Researcher: An exposed phenylalanine lies on a strand of this target, the RNA 2',3'-cyclic phosphodiesterase from Bacillaceae, in a site rich in lysine and arginine. The starting design is a 70-residue minibinder.

Target: MSDDAHYFIGIPIQEEYREWLVKWQETLKSFVDYRKWVHQNDFHITLRFLGGVPPEKLDRIKEELDSIKGTPLHLKVNGLNFFGKEDQPRVMYAEIERDEKILEFKTEIDEHLSALDIEREKRPYRPHITLAKKWAKGKLHLSKEALEHKIEGQKIFNLDVHQFNLYRVHPDREQKYHIIESYDLK

Starting design: MALISESERRTVRNIAAFAARWVKNSGASREDGIRMGYALLQKAFKALNSAEREEAYDLFEDELDRLLAQ

Predicted structure:
């Protein structure tokens, strides 16, 4: 069977913003019922999931990513949202306000990868920062707005994005995502 | 929201069953079973976006763990 390592391309969250997101997690744990809470060093915005990649193709991917001449992004995180059932949502995430520059950047990444016969993603891209996943047993009784009111401190903040990373996935570790290479946005 | 279909969920469960049998029969580790399942999911689901892929992988891990505990 295939034993290729798994990778994705993503935007790291700087340490000061990670500390705010950890405070969100700590506050929200009393009101939601998730089995998996994202480790603070694993917070990210996914740009492209690559899946299993043979070593020779990985080198070619690194070359394509290194050739990208993107400019810094300025994103706004604004509150919470959910994927899944309303009363048992599988994913809770920090919502990123729509931003045309990240959408264009995602398209540029897909264009570079298409040169390596990696098909473009067909469904809409939805940038977000996952906080928790895998709903356990109970039911969510609070609205999104009520949960947001529980967050003390910063509920809205700006992310300045000056780099993106190639990550390797280590599914059995507490911290699952290991940075293989970083690329600067100028 | 970005939920995978019932057909996609069935595929996830079938892949988990295959990986669980392989782990039990070969003596492979859970980590090896996870890597096998991820590879099979990647081949099965080329059209999913990142959120949908995350859901599929999470469902696969849950089902694999359930089957390995039997």
């Amino acid at each position: 069977m295939s034993d290729d390592a798994h990778y994705f391309i993503g935007i790291p969250i700087q340490e000061e913003y990670r500390e705010w997101l950890v405070k969100w997690q700590e506050t929200l744990k009393s009101f939601v019922d998730y089995r998996k809470w994202v480790h603070q060093n694993d917070f990210h915005i996914t740009l492209r999931f690559l899946g299993g990649v043979p070593p020779e193709k990985l080198d070619r991917i690194k070359e394509e990513l290194d050739s990208i001449k993107g400019t810094p992004l300025h994103l706004k995180v604004n509150g919470l949202n959910f994927f899944g059932k309303e009363d048992q949502p599988r994913v809770m995430y920090a919502e990123i306000e729509r931003d045309e520059k990240i959408l264009e950047f995602k398209t540029e990444i897909d264009e570079h990868l298409s040169a390596l016969d990696i098909e473009r993603e067909k469904r809409p891209y939805r940038p977000h920062i996952t906080l928790a996943k895998k709903w356990a047993k109970g039911k969510l009784h609070l609205s999104k707005e009520a949960l947001e009111h529980k967050i003390e401190g910063q509920k809205i903040f700006n992310l300045d994005v000056h780099q993106f990373n190639l990550y390797r996935v280590h599914p059995d570790r507490e911290q699952k995502y290991h940075i293989i290479e970083s690329y600067d946005l100028k | 929201m970005a939920l995978i279909s019932e057909s996609e969920r069935r595929t996830v469960r079938n892949i988990a069953a295959f990986a669980a049998r392989w782990v039990k029969n070969s003596g492979a580790s859970r980590e090896d079973g996870i890597r096998m399942g991820y590879a099979l999911l990647q081949k099965a689901f080329k059209a999913l976006n990142s959120a949908e892929r995350e859901e599929a992988y999470d469902l696969f891990e849950d089902e694999l763990d359930r089957l390995l505990a039997q």

How do they meet?

Modeller: The binder's third helix lies against that phenylalanine, target F49, and offers acidic side chains to target R35, R90, R123, K133 and K134. Its second helix reaches target H6, P171 and D172. Every structure and effect here comes from a computed prediction of the interface, not from measurement.

Researcher: I only have budget for swaps that improve binding. Does D58->F in the binder qualify?

Modeller: It doesn't; predicted binding goes down. D58, on the third helix, lies against target K133 and K134 and forms a salt bridge with K133. Phenylalanine has no charge to offer those lysines, which may matter, but the variant cannot be placed reliably.

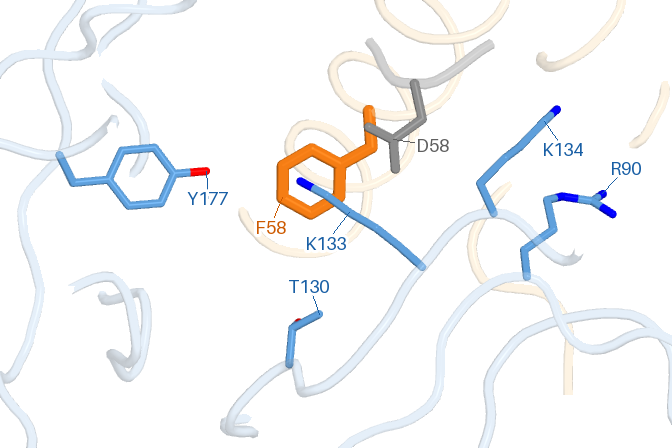
D58->F near target R90, K133 and K134, with the old side chain gray, the new one orange and target residues blue. In every panel, a dashed line is a polar contact in that particular model; only those that persist from model to model count as bonds in the text.

Researcher: With D58->H, does the binder become less sticky?

Modeller: Yes, far less sticky in the prediction. No dependable arrangement emerges. Histidine is bulkier than aspartate and mostly neutral, so I infer that a small acid suits this spot better than a ring.

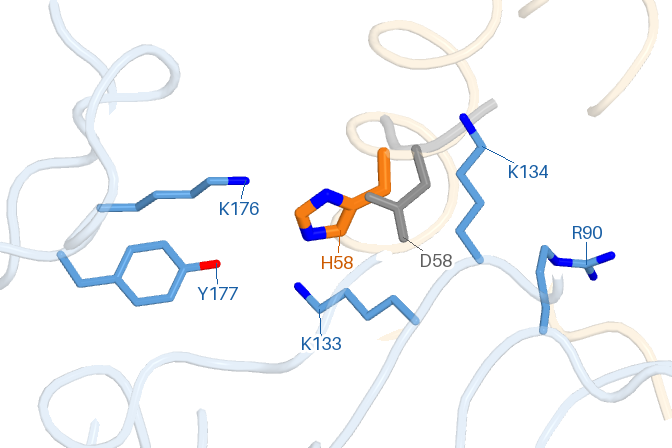
D58->H beside target R90, K133 and K134.

Researcher: Would N49->Y with S50->K hurt binding?

Modeller: Yes, the pair is predicted to hurt badly. Binder N49, in the loop before the third helix, rests on target R123 and hydrogen bonds to the backbone of P124. Binder S50 grazes target T46, F49 and E121. The new contacts are uncertain, and neither swap can be blamed alone.

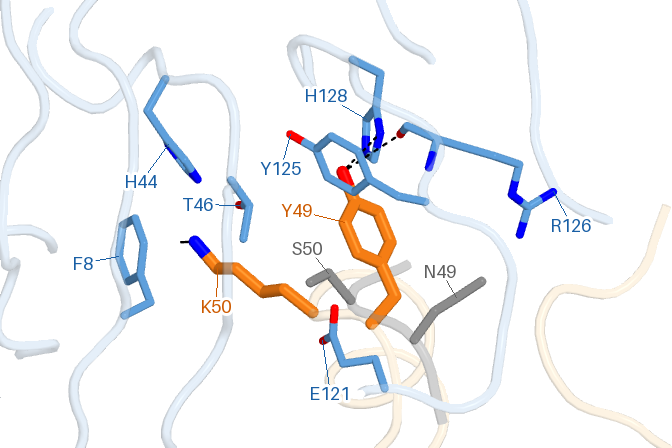
N49->Y and S50->K among target T46, E121, Y125 and R126.

Researcher: Does S50->E with L59->V strengthen or weaken the complex?

Modeller: It is predicted to do neither. Binder E50 meets target T46, F49 and Y125 and hydrogen bonds to the backbone of R126, but approaches the like charge of E121. Binder V59 keeps leucine's contact with target R90. Binder E54 gains hydrogen bonds to target H128 and T130, while it and D58 lose their salt bridges to target K133. Gains and losses may cancel, and neither swap is kept.

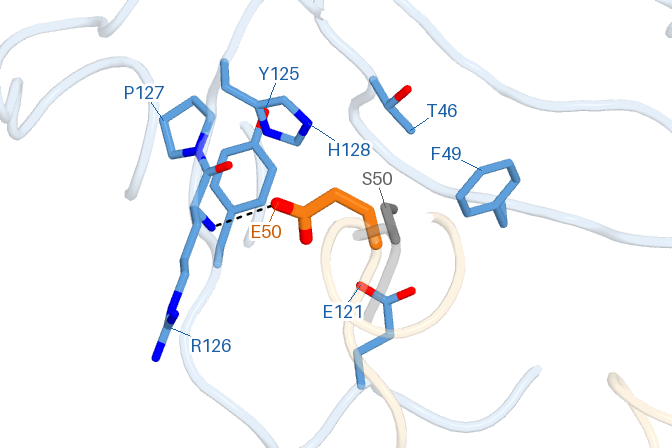
S50->E with target T46, F49, E121, Y125 and R126.

Researcher: If L3->S were built, would it beat the best design so far?

Modeller: Probably not; they are modelled as even. Neither side chain holds a steady target contact from the binder's opening loop. Binder L59 slips off target R90 at no evident cost.

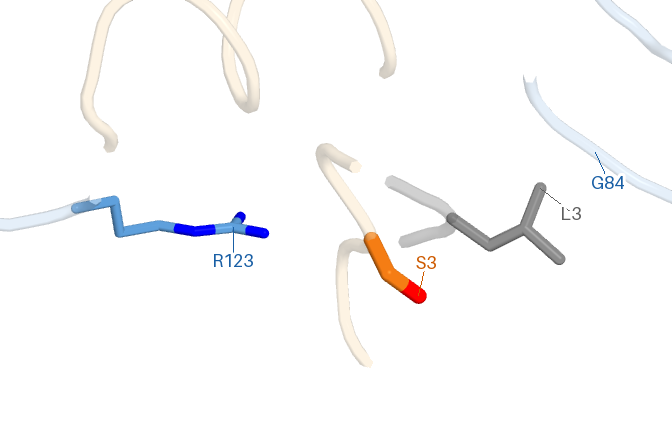
L3->S shown with target G84 and R123.

Researcher: Does E54->D earn a place in my budget?

Modeller: It doesn't; computed binding drops. E54, on the binder's third helix, forms a salt bridge with target K133. Aspartate keeps the charge on a shorter arm, so charge alone seems insufficient here. With no trustworthy structure for the variant, the cause stays open.

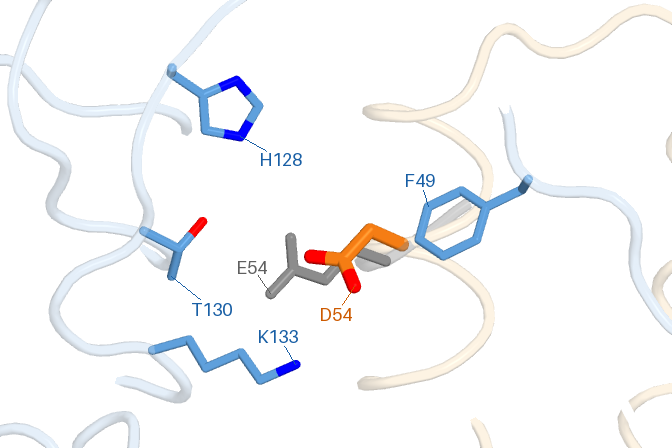
E54->D near target F49, H128, T130 and K133.

Researcher: Does N49->H make the binder less sticky?

Modeller: Yes, it is expected to be less sticky. Asparagine's compact amide may fit against target R123 and the P124 backbone in a way a ring cannot, though the histidine's position is unresolved.

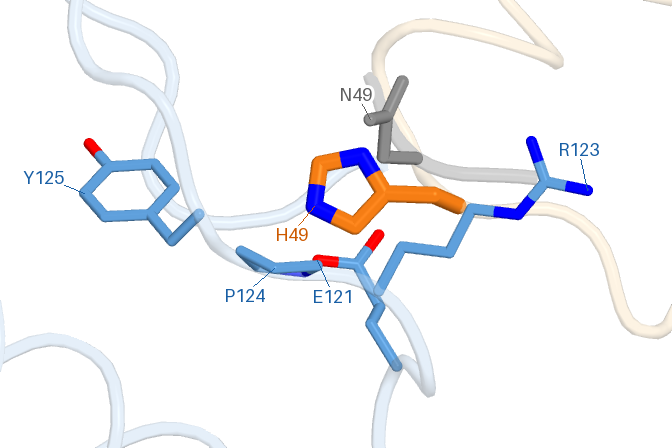
N49->H beside target E121, R123, P124 and Y125.

Researcher: Would E31->Q with L40->I hurt the binder's hold?

Modeller: Yes, that is predicted to hurt. On the second helix, E31 touches target D172, acid against acid, while binder L40 has no lasting target contact. Glutamine should ease the repulsion, so the old contacts don't explain the result, and the new ones are too uncertain to read.

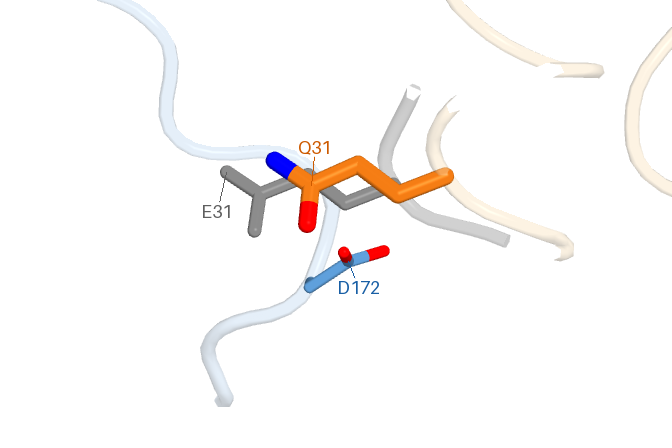
E31->Q next to target D172.

Researcher: Does M1->Q in the binder strengthen or weaken the complex?

Modeller: Neither, by the prediction. Methionine leans on target F83, whereas glutamine lies against target F82, hydrogen bonds to N81 and pairs backbone to backbone with G84. The salt bridge from binder E54 to target K133 again disappears without a net penalty, suggesting it is dispensable.

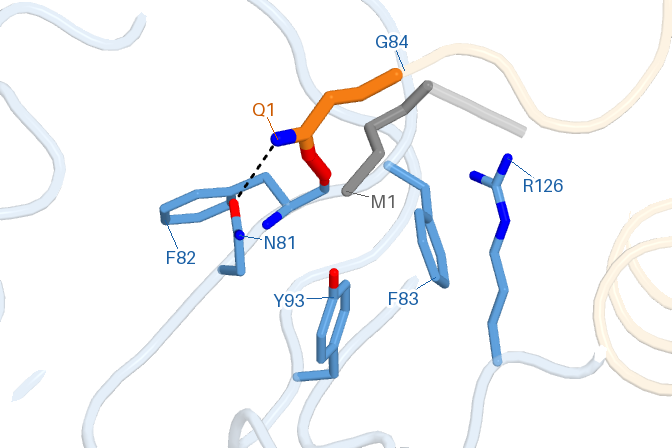
M1->Q along target N81, F82, F83 and G84.

Researcher: Would a variant with Y38->Q and S50->H beat the best design so far?

Modeller: Probably not; it is expected to fall short, leaving the starting design in place. Y38, on the second helix, rests against target H6 and P171. Losing that ring could be costly, but so could putting histidine near target F49. The variant has no reliable placement, and the swaps cannot be separated.

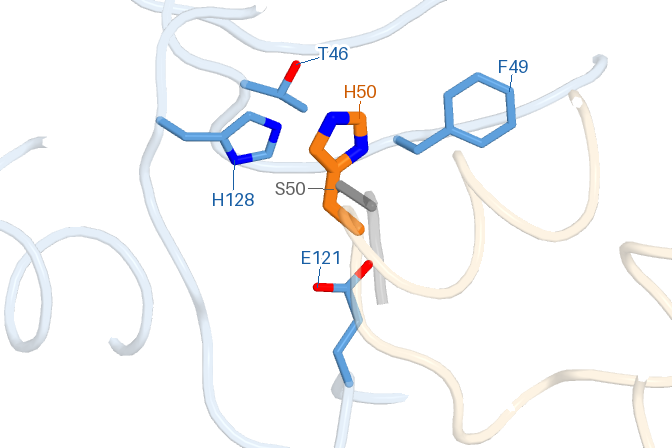
S50->H near target T46, F49, E121 and H128.

Researcher: Does E54->F qualify for the budget?

Modeller: It qualifies; predicted binding goes up. The salt bridge to target K133 gives way to a ring nestled against target F8, T46, F49 and Y177. Binder S50 also gains contact with target R48, and binder Y57 with target H6. This largely aromatic patch seems to prefer a hydrophobic partner to either acid. F54 is carried forward.

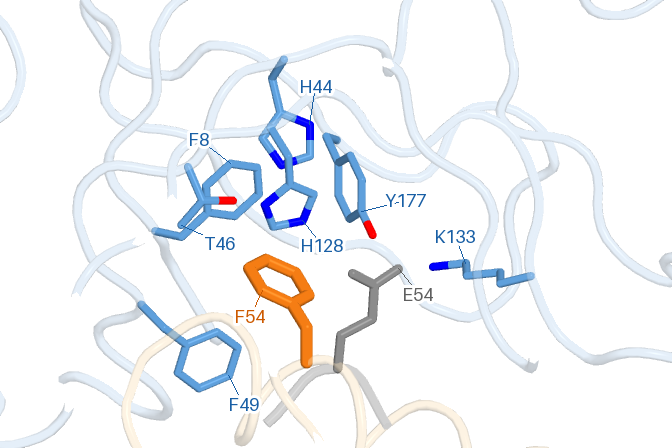
E54->F among target F8, T46, F49, K133 and Y177.

Researcher: With E31->N and Q42->L added, is the binder less sticky?

Modeller: Yes, less sticky as modelled. Q42, on the second helix, lies on target G51 and hydrogen bonds to the G52 backbone. Leucine's side chain cannot make that bond and only brushes G52. Binder N31 hydrogen bonds to target D172, but binder I34 leaves target P171. Either swap could be responsible.

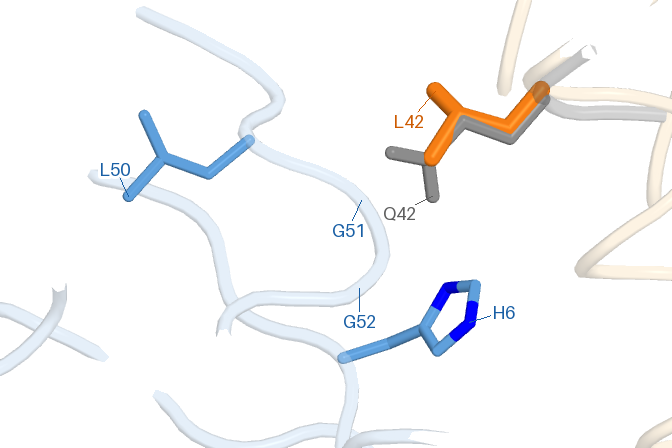
Q42->L beside target H6, L50, G51 and G52.

Researcher: Would L48->F hurt binding?

Modeller: Yes, the predicted loss is large. This binder loop residue only skims target E121 and R123 as leucine, and R123 as phenylalanine. However, binder E8 loses its salt bridge to R123, so the larger ring may disturb the arrangement around that arginine.

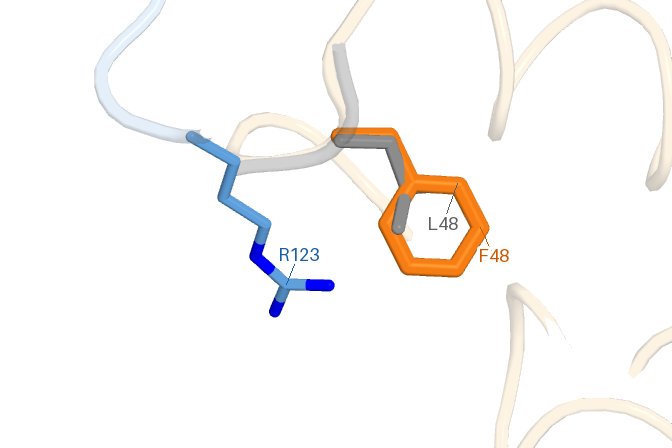
L48->F next to target R123.

Researcher: Does A2->E strengthen or weaken the complex?

Modeller: It strengthens the modelled complex, and is kept. Alanine, in the opening loop, hardly reaches target F83, while glutamate settles against G84. Elsewhere, binder E55 meets target R90, and binder D62 gains salt bridges to target R90 and K134. E2 forms no salt bridge itself, so the benefit may be partly indirect.

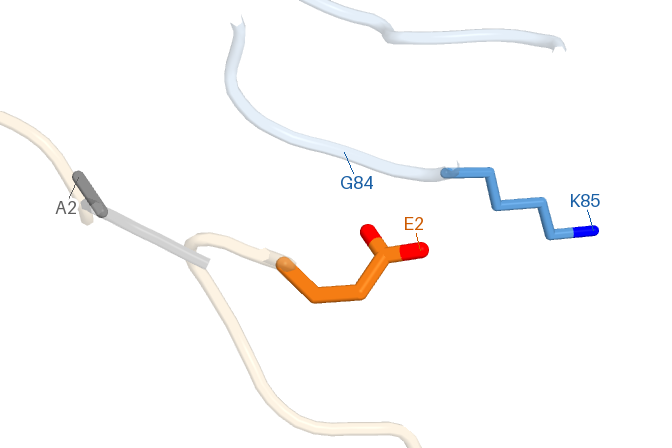
A2->E near target G84 and K85, with the old binder laid onto the new pose.

Researcher: If E52->D with D62->P were built, would it beat the best design so far?

Modeller: Probably not; it is predicted to fall far short. On the third helix, E52 pairs with target R123, and binder D62 with target R35, R90 and K134. Aspartate shortens the reach, while proline removes a charge and tends to break helices. Both are plausible causes, but no credible complex emerges to distinguish them.

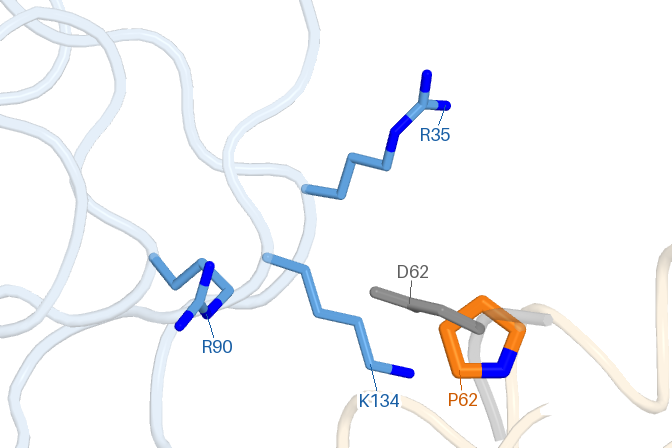
D62->P with target R35, R90 and K134.

Researcher: Is a step with binder swaps R35->Q and Y38->W worth my budget?

Modeller: It is; computed binding rises, and both are carried forward. Tryptophan keeps tyrosine's contacts with target H6 and P171 and extends to V169. Nearby on the second helix, Q35 gives up arginine's salt bridge to target D3 and only grazes S2 and D3. Broader hydrophobic cover could explain the gain, though neither swap is tested alone.

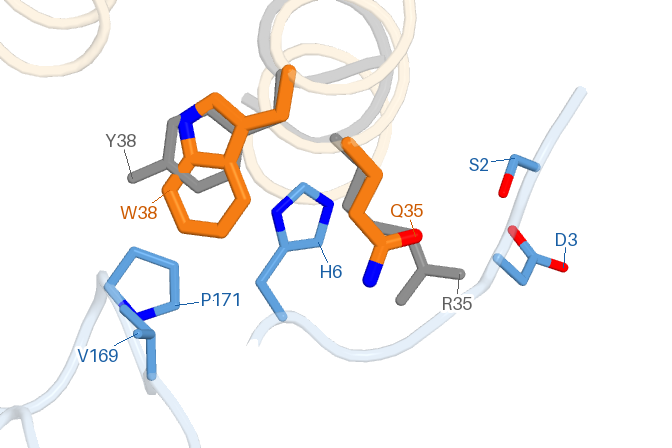
R35->Q and Y38->W near target S2, D3, H6, V169 and P171.

Researcher: Would E31->L with L59->F hurt how the binder sticks?

Modeller: No, it is actually predicted to help, and both swaps stay. Leucine removes the like charge beside target D172 and fits against P171 and D172. Binder F59 makes less contact with target R90 than leucine did. Binder E61 gains a salt bridge to target K176, while binder R30 loses its own to target D172. Relieved repulsion and added packing may contribute, but the credit belongs to the pair.

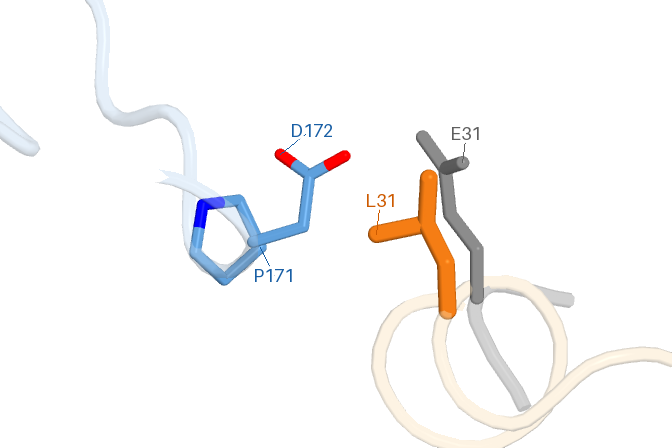
E31->L beside target P171 and D172.

Researcher: Does F54->L with D58->A strengthen or weaken the complex?

Modeller: It greatly weakens the predicted complex. Leucine still touches target T46 and F49 but misses F8, and alanine loses target K133 and K134. Binder E61 and D62 lose salt bridges to target K134 and R35 respectively, and new bonds to target K36 and K85 apparently don't compensate. Packing and charge pairing suffer together, so their shares are unknown.

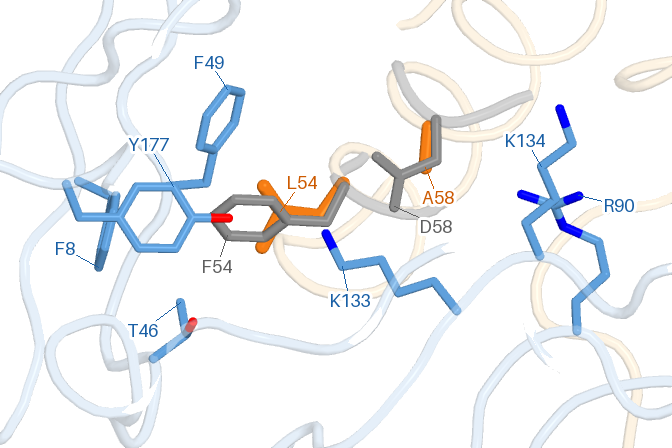
F54->L and D58->A among target F8, T46, F49, R90, K133 and K134.

Researcher: Which design comes out best overall?

Modeller: The one carrying A2->E, E31->L, R35->Q, Y38->W, E54->F and L59->F, which is predicted to bind far better than the start.

Final design: MELISESERRTVRNIAAFAARWVKNSGASRLDGIQMGWALLQKAFKALNSAERFEAYDFFEDELDRLLAQ

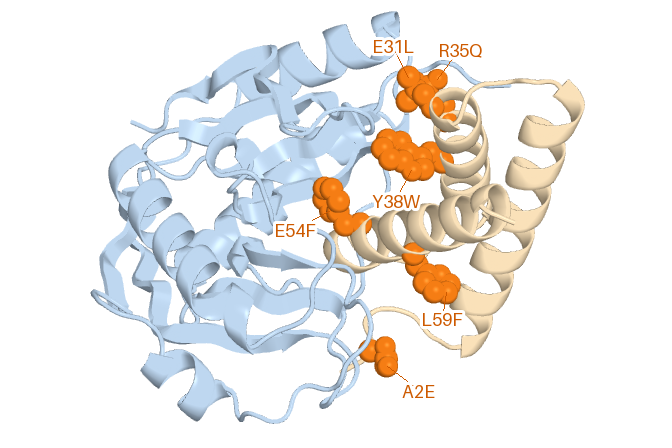
The whole final complex, with the target pale blue, the binder pale orange and side chains that differ from the start as orange spheres.

Researcher: What does this target want from a binder?

Modeller: The predictions favor a third helix with an aromatic center and acidic surroundings. Binder F54 covers target F8, T46 and F49, with binder R53 and Y57 also on F49. Around them, binder E52 pairs with target R123, while binder E55, D58, E61 and D62 engage target R35, R90, K133, K134 and K176.

On the second helix, they favor hydrophobic L31, I34 and W38 around target P171, although L31 and W38 each arrive with another swap. They also favor glutamate at binder position 2, and keeping the amides Q42 and N49, which hydrogen bond to the target's backbone.

The predictions argue against rings at binder positions 48, 49 and 58, and against aspartate at 54. From paired swaps only, they also discourage proline at 62 with a shortened acid at 52, and trimming F54 and D58 together.